# Designing a nanobody against a RelE toxin

The target was the addiction module toxin RelE from an unclassified Acidobacteriota bacterium, and its sequence may represent a single domain.

Target sequence: MIIITEERLIEYTKQHPDAASSLLRWGALVRAAKWRNVADTRRTFSHADPVGQCTIFNIKGNDYRLITGIDYGLQTVSLKHFLTHSEYNRGGWKKNC

Starting nanobody (VHH, 117 residues): QVQLQESGGGLVEAGGSLRLSCLGSGLTVTFVRMGWFRQAPGKEREFVASIPLSGGTTNYADSVKGRFTISRDNAKNTVYLQMSSLKPEDTAVYYCAGISRRLGLVWGQGTQVTVSS

Backbone model:
Amino acid sequence: MIIITEERLIEYTKQHPDAASSLLRWGALVRAAKWRNVADTRRTFSHADPVGQCTIFNIKGNDYRLITGIDYGLQTVSLKHFLTHSEYNRGGWKKNC
Amino acid sequence: QVQLQESGGGLVEAGGSLRLSCLGSGLTVTFVRMGWFRQAPGKEREFVASIPLSGGTTNYADSVKGRFTISRDNAKNTVYLQMSSLKPEDTAVYYCAGISRRLGLVWGQGTQVTVSS
Repeated sequence: MIIITEERLIEYTKQHPDAASSLLRWGALVRAAKWRNVADTRRTFSHADPVGQCTIFNIKGNDYRLITGIDYGLQTVSLKHFLTHSEYNRGGWKKNC
Repeated sequence: QVQLQESGGGLVEAGGSLRLSCLGSGLTVTFVRMGWFRQAPGKEREFVASIPLSGGTTNYADSVKGRFTISRDNAKNTVYLQMSSLKPEDTAVYYCAGISRRLGLVWGQGTQVTVSS
């Protein structure tokens, strides 16, 4: 899968340095993956959660949520938001899904 | 501003063939993956085919497998869609798409393909 963008992924690691190793591991698995559908995504990340046009990943256990858009035809994963658990629960990210 | 230009659309009889071309313009734009989408009247835009910059895996929609072939000429910065055994159901506006590291997803303006029975 192609991450859009790798620069944004690195920016997230700087904003939350405690999540950096988890984010970089997520990135490595995504780059190696060839997902055809949400079932394939869930084989890589069992807790991946499709919500509207978004797919949500858990990062560093339950501490963070990574909000993405996946285009399976183009093999892309677009980074939309990187949120703490409390920011995620406020729900503001849903309007972009 | 559009950096992708489609050509080769037109009217064709069922069972016929067409070759679509997509010219990627710009020394300032590097695509890492390119593809084709189509949109029939009153329907959502659907995936048709995609090809990576390298010799990686091509992807096809199930509805076009065995009939359509995507290819790329890196020297000409061009992506092709060879369409064969065309059906009336293939009638749509065909859009080229490219993934740019700078711009993300880039769309062409589209080319009409009409398959008569």

The site comprised target residues I2, I4, D71, Q75 and T76 in strands, and T5, R36, Y72, G73 and L74 in loops. Numbering runs sequentially along each chain, not by an antibody scheme.

Every structure and binding outcome here was computed, and none was measured. At each step a script made a replacement in the incumbent, the best design so far, and the variant was compared with it. The first incumbent was the starting nanobody, which had no reliably modelled position on the target.

## Step 1: S50F

S50F, in the binder's CDR2, was predicted to underperform the incumbent. A small hydroxyl side chain gave way to a large aromatic ring, but neither version settled into a credible pose, so contacts could not explain the decline. S50 stayed.

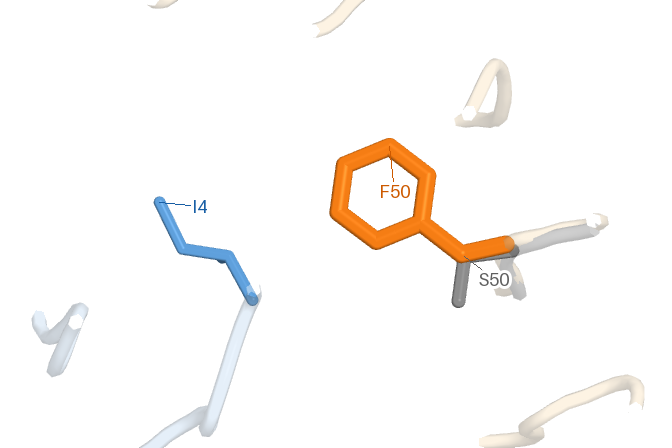
S50F near target I4, with the old binder laid onto the new pose; in the close-ups the old side chain is gray, the new one orange and target residues blue. Only one of the repeated predictions is pictured each time, with dashes for its possible hydrogen bonds; only those that persist from model to model count as bonds in the text.

## Step 2: I99F

Carrying I99F in CDR3, the nanobody was modelled as a weaker binder. The side chain remained hydrophobic but became larger and flatter. The placement on the target was still uncertain, leaving no contacts to interpret, and the replacement was discarded.

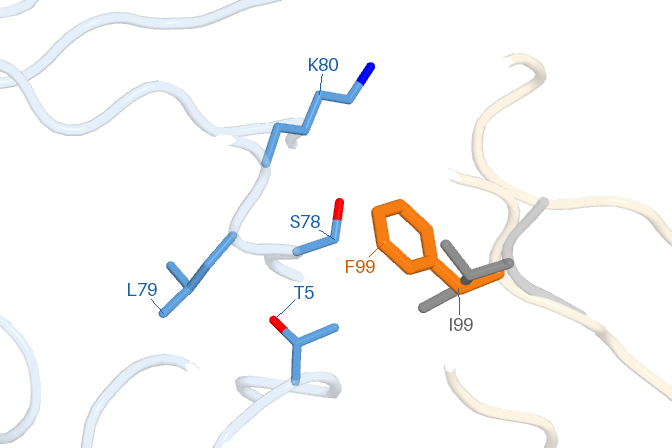
I99F with target T5, S78, L79 and K80, the old binder laid onto the new pose.

## Step 3: R33F

The R33F variant, altered in CDR1, was expected to bind worse and was dropped. Trading a flexible, positively charged side chain for an aromatic ring produced no trustworthy pose, so the structural cause remained unknown.

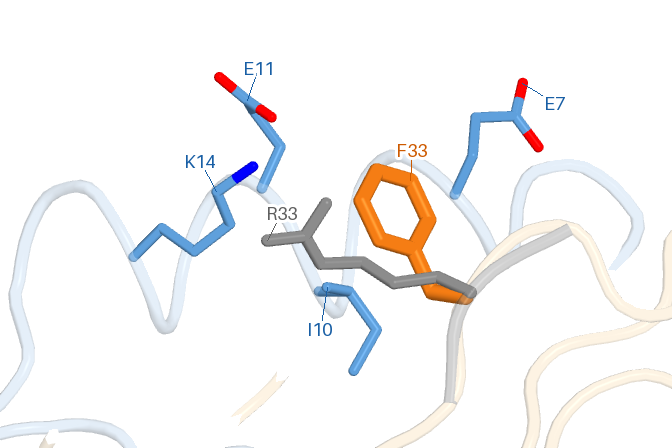
R33F with target E7, I10, E11 and K14, the old binder laid onto the new pose.

## Step 4: I99V

The predicted effect of I99V on binding was large and positive. Where the isoleucine design had lacked a defined pose, the binder's V99 now nestled against target I2, L74 and T76.

Valine keeps isoleucine's branch at the beta carbon but is one carbon shorter, and it suits the nonpolar surface offered by isoleucine, leucine and a threonine methyl group. Since phenylalanine had fared worse than isoleucine, the likely lesson was that this spot had room for only a compact hydrophobic group. The variant became the incumbent.

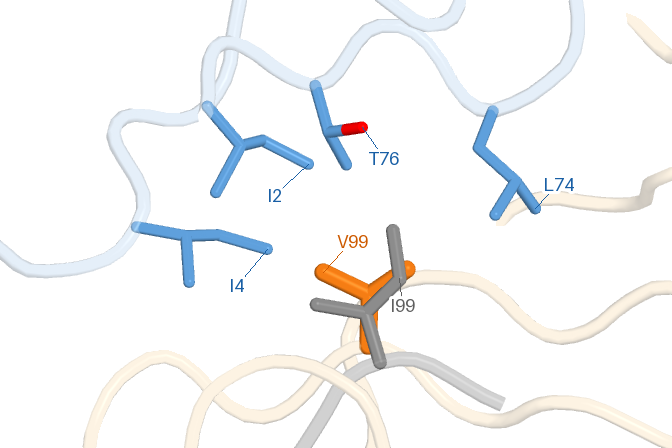
I99V with target I2, I4, L74 and T76.

## Step 5: L105I

With L105I in CDR3, the modelled grip on the target tightened. The binder's leucine had rested against target I4, whereas isoleucine met target L74, which V99 also touched.

These side chains are isomers, so the difference lay in shape. Moving the branch closer to the backbone may have helped the binder gather its nonpolar groups around L74. L105I was carried forward alongside I99V.

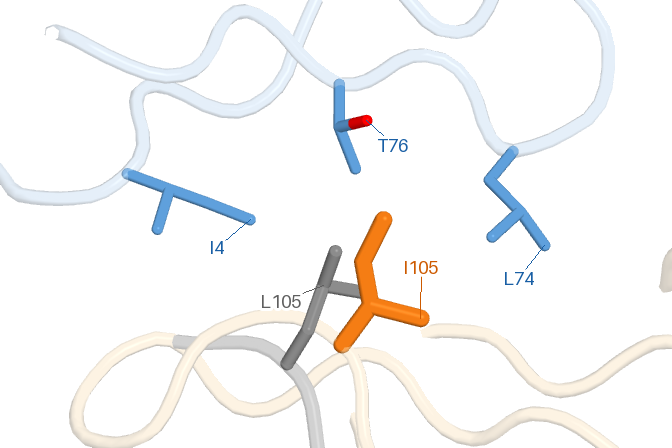
L105I with target I4, L74 and T76.

## Step 6: G104K

Set against the incumbent, G104K in CDR3 fell far short in predicted binding. The binder's glycine had only grazed target I4, yet with lysine the whole pose became uncertain.

A long, charged side chain may have been hard to accommodate beside a hydrophobic residue, or the loop may have needed glycine's backbone freedom. G104 was retained.

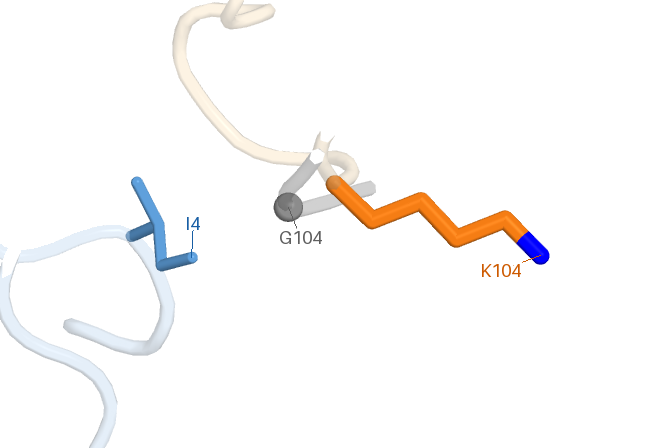
G104K with target I4.

## Step 7: S100W

With S100W in CDR3, the design was computed to be a weaker binder. Its serine had brushed target I4, but tryptophan found no lasting partner. In CDR2, the binder's N59 also lost its hydrogen bond to the backbone of target G73.

The big ring thus supplied no dependable packing, and the loss in another loop suggested that it had shifted the binder's seating. S100 stayed.

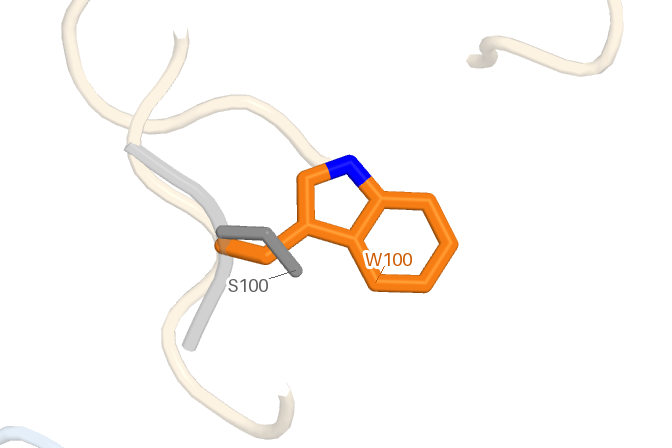
S100W, with no target residue close enough to be drawn.

## Step 8: N59L

The N59L variant, changed in CDR2, was predicted to bind better and was kept. The binder gave up asparagine's hydrogen bond to the target G73 backbone, and leucine instead lay against target R36 and Q75. Elsewhere, binder R33 gained packing with target Q75, and binder A97 with target L74.

Arginine and glutamine have polar tips, but their methylene stems offer surface that a leucine can cover. That packing, together with the gains elsewhere, apparently outweighed the lost bond. The incumbent now carried N59L/I99V/L105I.

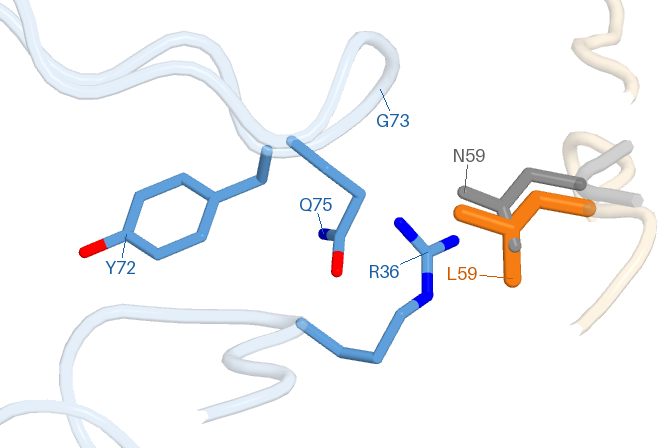
N59L with target R36, Y72, G73 and Q75.

## Step 9: L59V

The computed effect of L59V on binding was negative. The binder's valine no longer engaged target R36 or Q75 and only skimmed target G73. Being hydrophobic was evidently not enough here, probably because valine lacked leucine's reach. L59 remained.

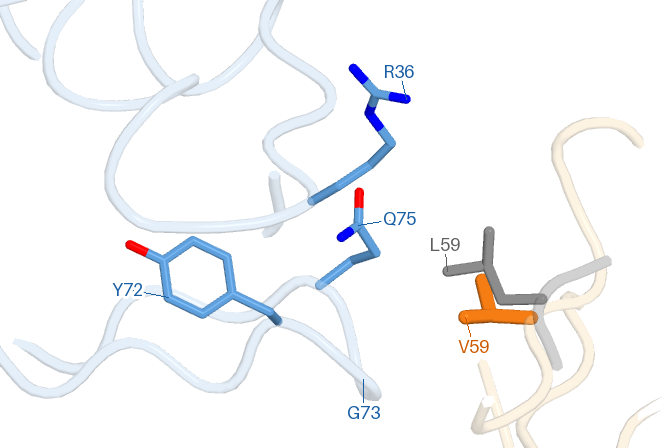
L59V with target R36, Y72, G73 and Q75.

## Step 10: S50R

The predicted hold of the S50R variant on the target loosened. Like serine in the incumbent, arginine donated a hydrogen bond to the backbone of target G73, but its surroundings changed. Binder R33 gained packing on target I2 and a hydrogen bond to the target L74 backbone, while losing its packing on Q75. Binder V32 came away from target I2, and binder L59 from target R36.

The longer side chain seemed to keep its own bond at the price of rearranging its neighbours, and the new contacts did not compensate. S50 was kept.

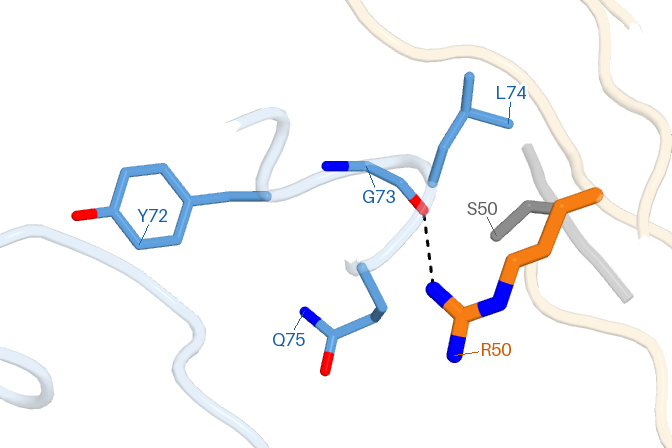
S50R with target Y72, G73, L74 and Q75.

## Step 11: L59H

L59H underperformed the incumbent in the prediction. The binder's histidine still leaned on target Q75 but no longer on R36. A flat, more polar ring was presumably less able than leucine's branched tip to cover both stems, and leucine stayed.

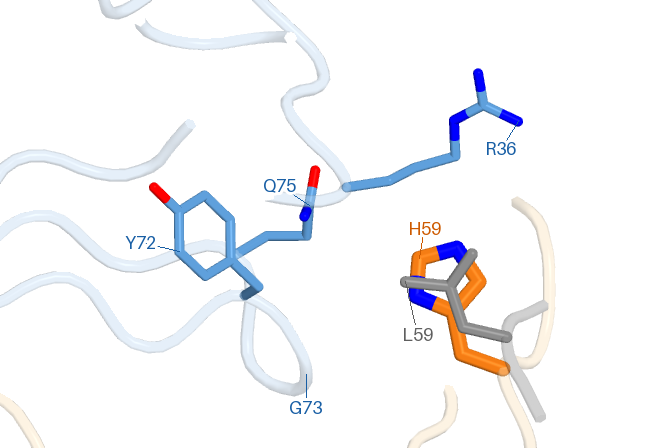
L59H with target R36, Y72, G73 and Q75.

## Step 12: R33L

Carrying R33L, the nanobody was predicted to be a far weaker binder. Its arginine had lain along target L74 and Q75, and with leucine no dependable pose remained.

A hydrophobic residue might seem a natural partner for L74, but arginine combines a long nonpolar stem with a charged tip that can stay in water. Its length, its polar end or both may have been needed. R33 was retained.

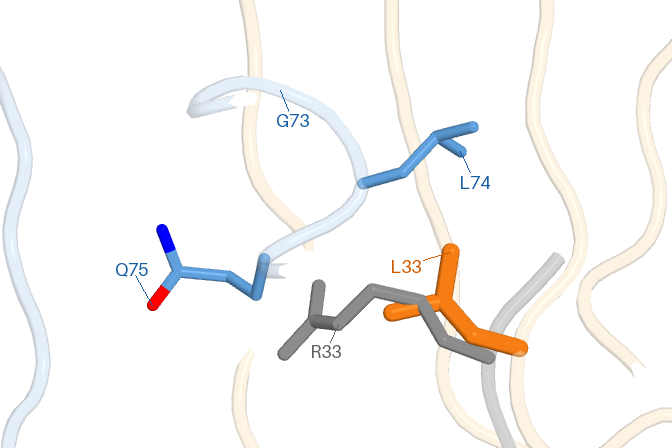
R33L with target G73, L74 and Q75.

## Step 13: G104S

The G104S variant was expected to bind worse and was set aside. The binder's serine made the same glancing contact with target I4 as glycine, so the contacts did not explain the result. Taken with the larger loss for lysine, it suggested either very little room or a loop shape that favored glycine.

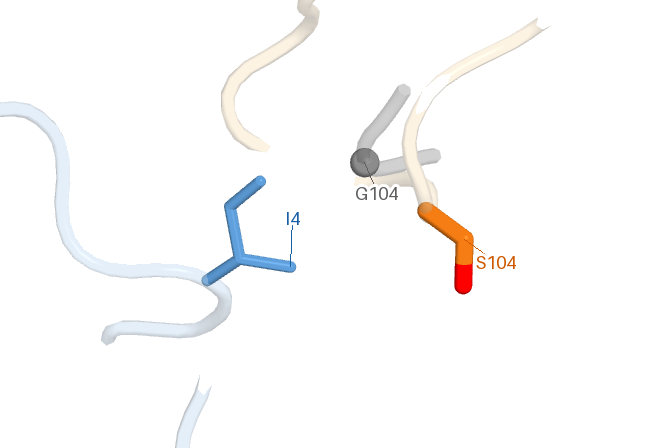
G104S with target I4.

## Step 14: I105V

The modelled effect of I105V on binding was roughly neutral. In the incumbent, binder I105 by now touched both target L74 and T76, and valine kept only L74.

The T76 contact from this position therefore appeared to matter little. Isoleucine and valine share a beta branch that the earlier leucine lacked, which may have been the useful feature. With no clear gain, I105 stayed.

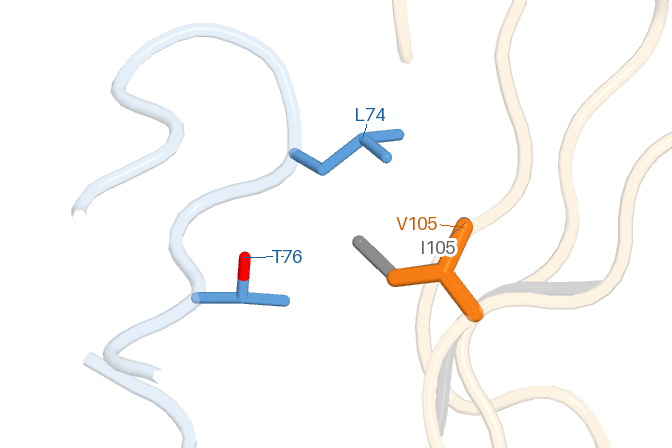
I105V with target L74 and T76.

## Step 15: L59T

With L59T, the predicted grip loosened sharply. Threonine lost leucine's packing on target R36 and Q75 and made no stable contact in its place. Binder V32 also parted from target I2, binder R33 from Q75, and binder A97 from L74.

Threonine is about the size of valine but carries a hydroxyl in place of a methyl. Its heavier loss suggested that being polar as well as short unsettled the wider interface. The replacement was rejected.

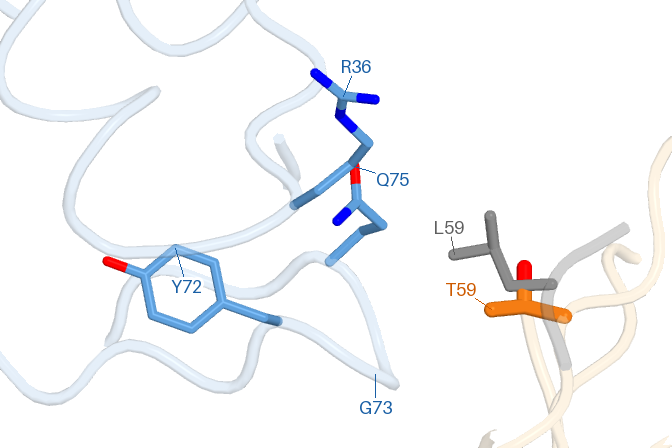
L59T with target R36, Y72, G73 and Q75.

## Step 16: R33Q

Compared with the incumbent, R33Q gave poorer predicted binding. The binder's glutamine held on to target L74 but not Q75, and neighbouring binder V32 lost its contact with target I2.

Glutamine's unbranched stem and polar tip may have imitated arginine better than leucine did, though it was shorter and uncharged. The incumbent was unchanged.

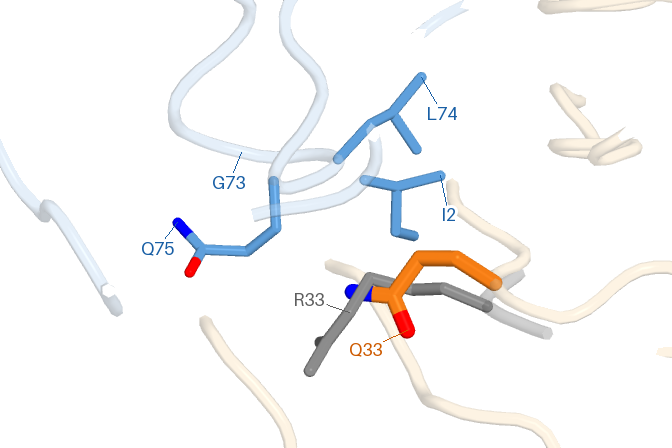
R33Q with target I2, G73, L74 and Q75.

## The resulting design

The best design overall was N59L/I99V/L105I. It was predicted to bind far better than the starting nanobody, and its interface was modelled with confidence.

Final sequence: QVQLQESGGGLVEAGGSLRLSCLGSGLTVTFVRMGWFRQAPGKEREFVASIPLSGGTTLYADSVKGRFTISRDNAKNTVYLQMSSLKPEDTAVYYCAGVSRRLGIVWGQGTQVTVSS

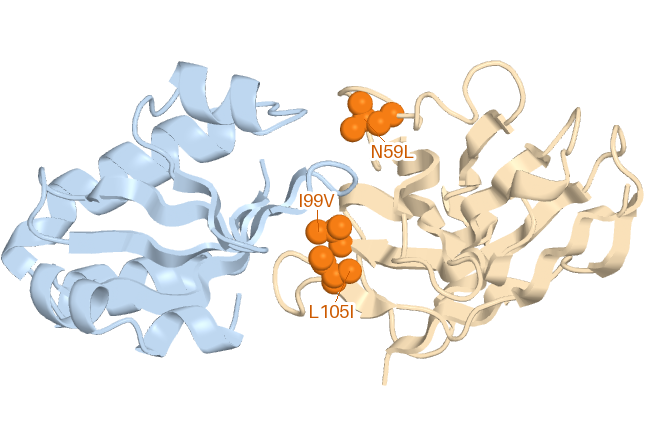
The whole final complex, with the target pale blue, the binder pale orange and the side chains that differ from the start as orange spheres.

## What this target wanted from a binder

The predictions favored close packing around target L74, which was contacted by binder R33, F37, A97, V99 and I105. Binder V32 covered target I2, while the framework residues F37 and F47 met target D71 and G73, respectively. V32, F37, F47 and A97 were never varied, so their preferences remained untested.

In the binder's CDR3, the models preferred a compact valine at 99, against target I2, L74 and T76, and a beta-branched isoleucine or valine at 105. In CDR2 they preferred leucine at 59, long and nonpolar enough to span target R36 and Q75, and a small serine at 50, bonded to the target G73 backbone. In CDR1 they favored arginine at 33, lying along target L74 and Q75.

The predictions argued against bulky side chains at binder positions 50, 99 and 100, short or polar ones at 59, and the tested alternatives to R33 and G104. No replacement with an aromatic residue helped, and the predicted gains all came from aliphatic side chains of suitable length and branching.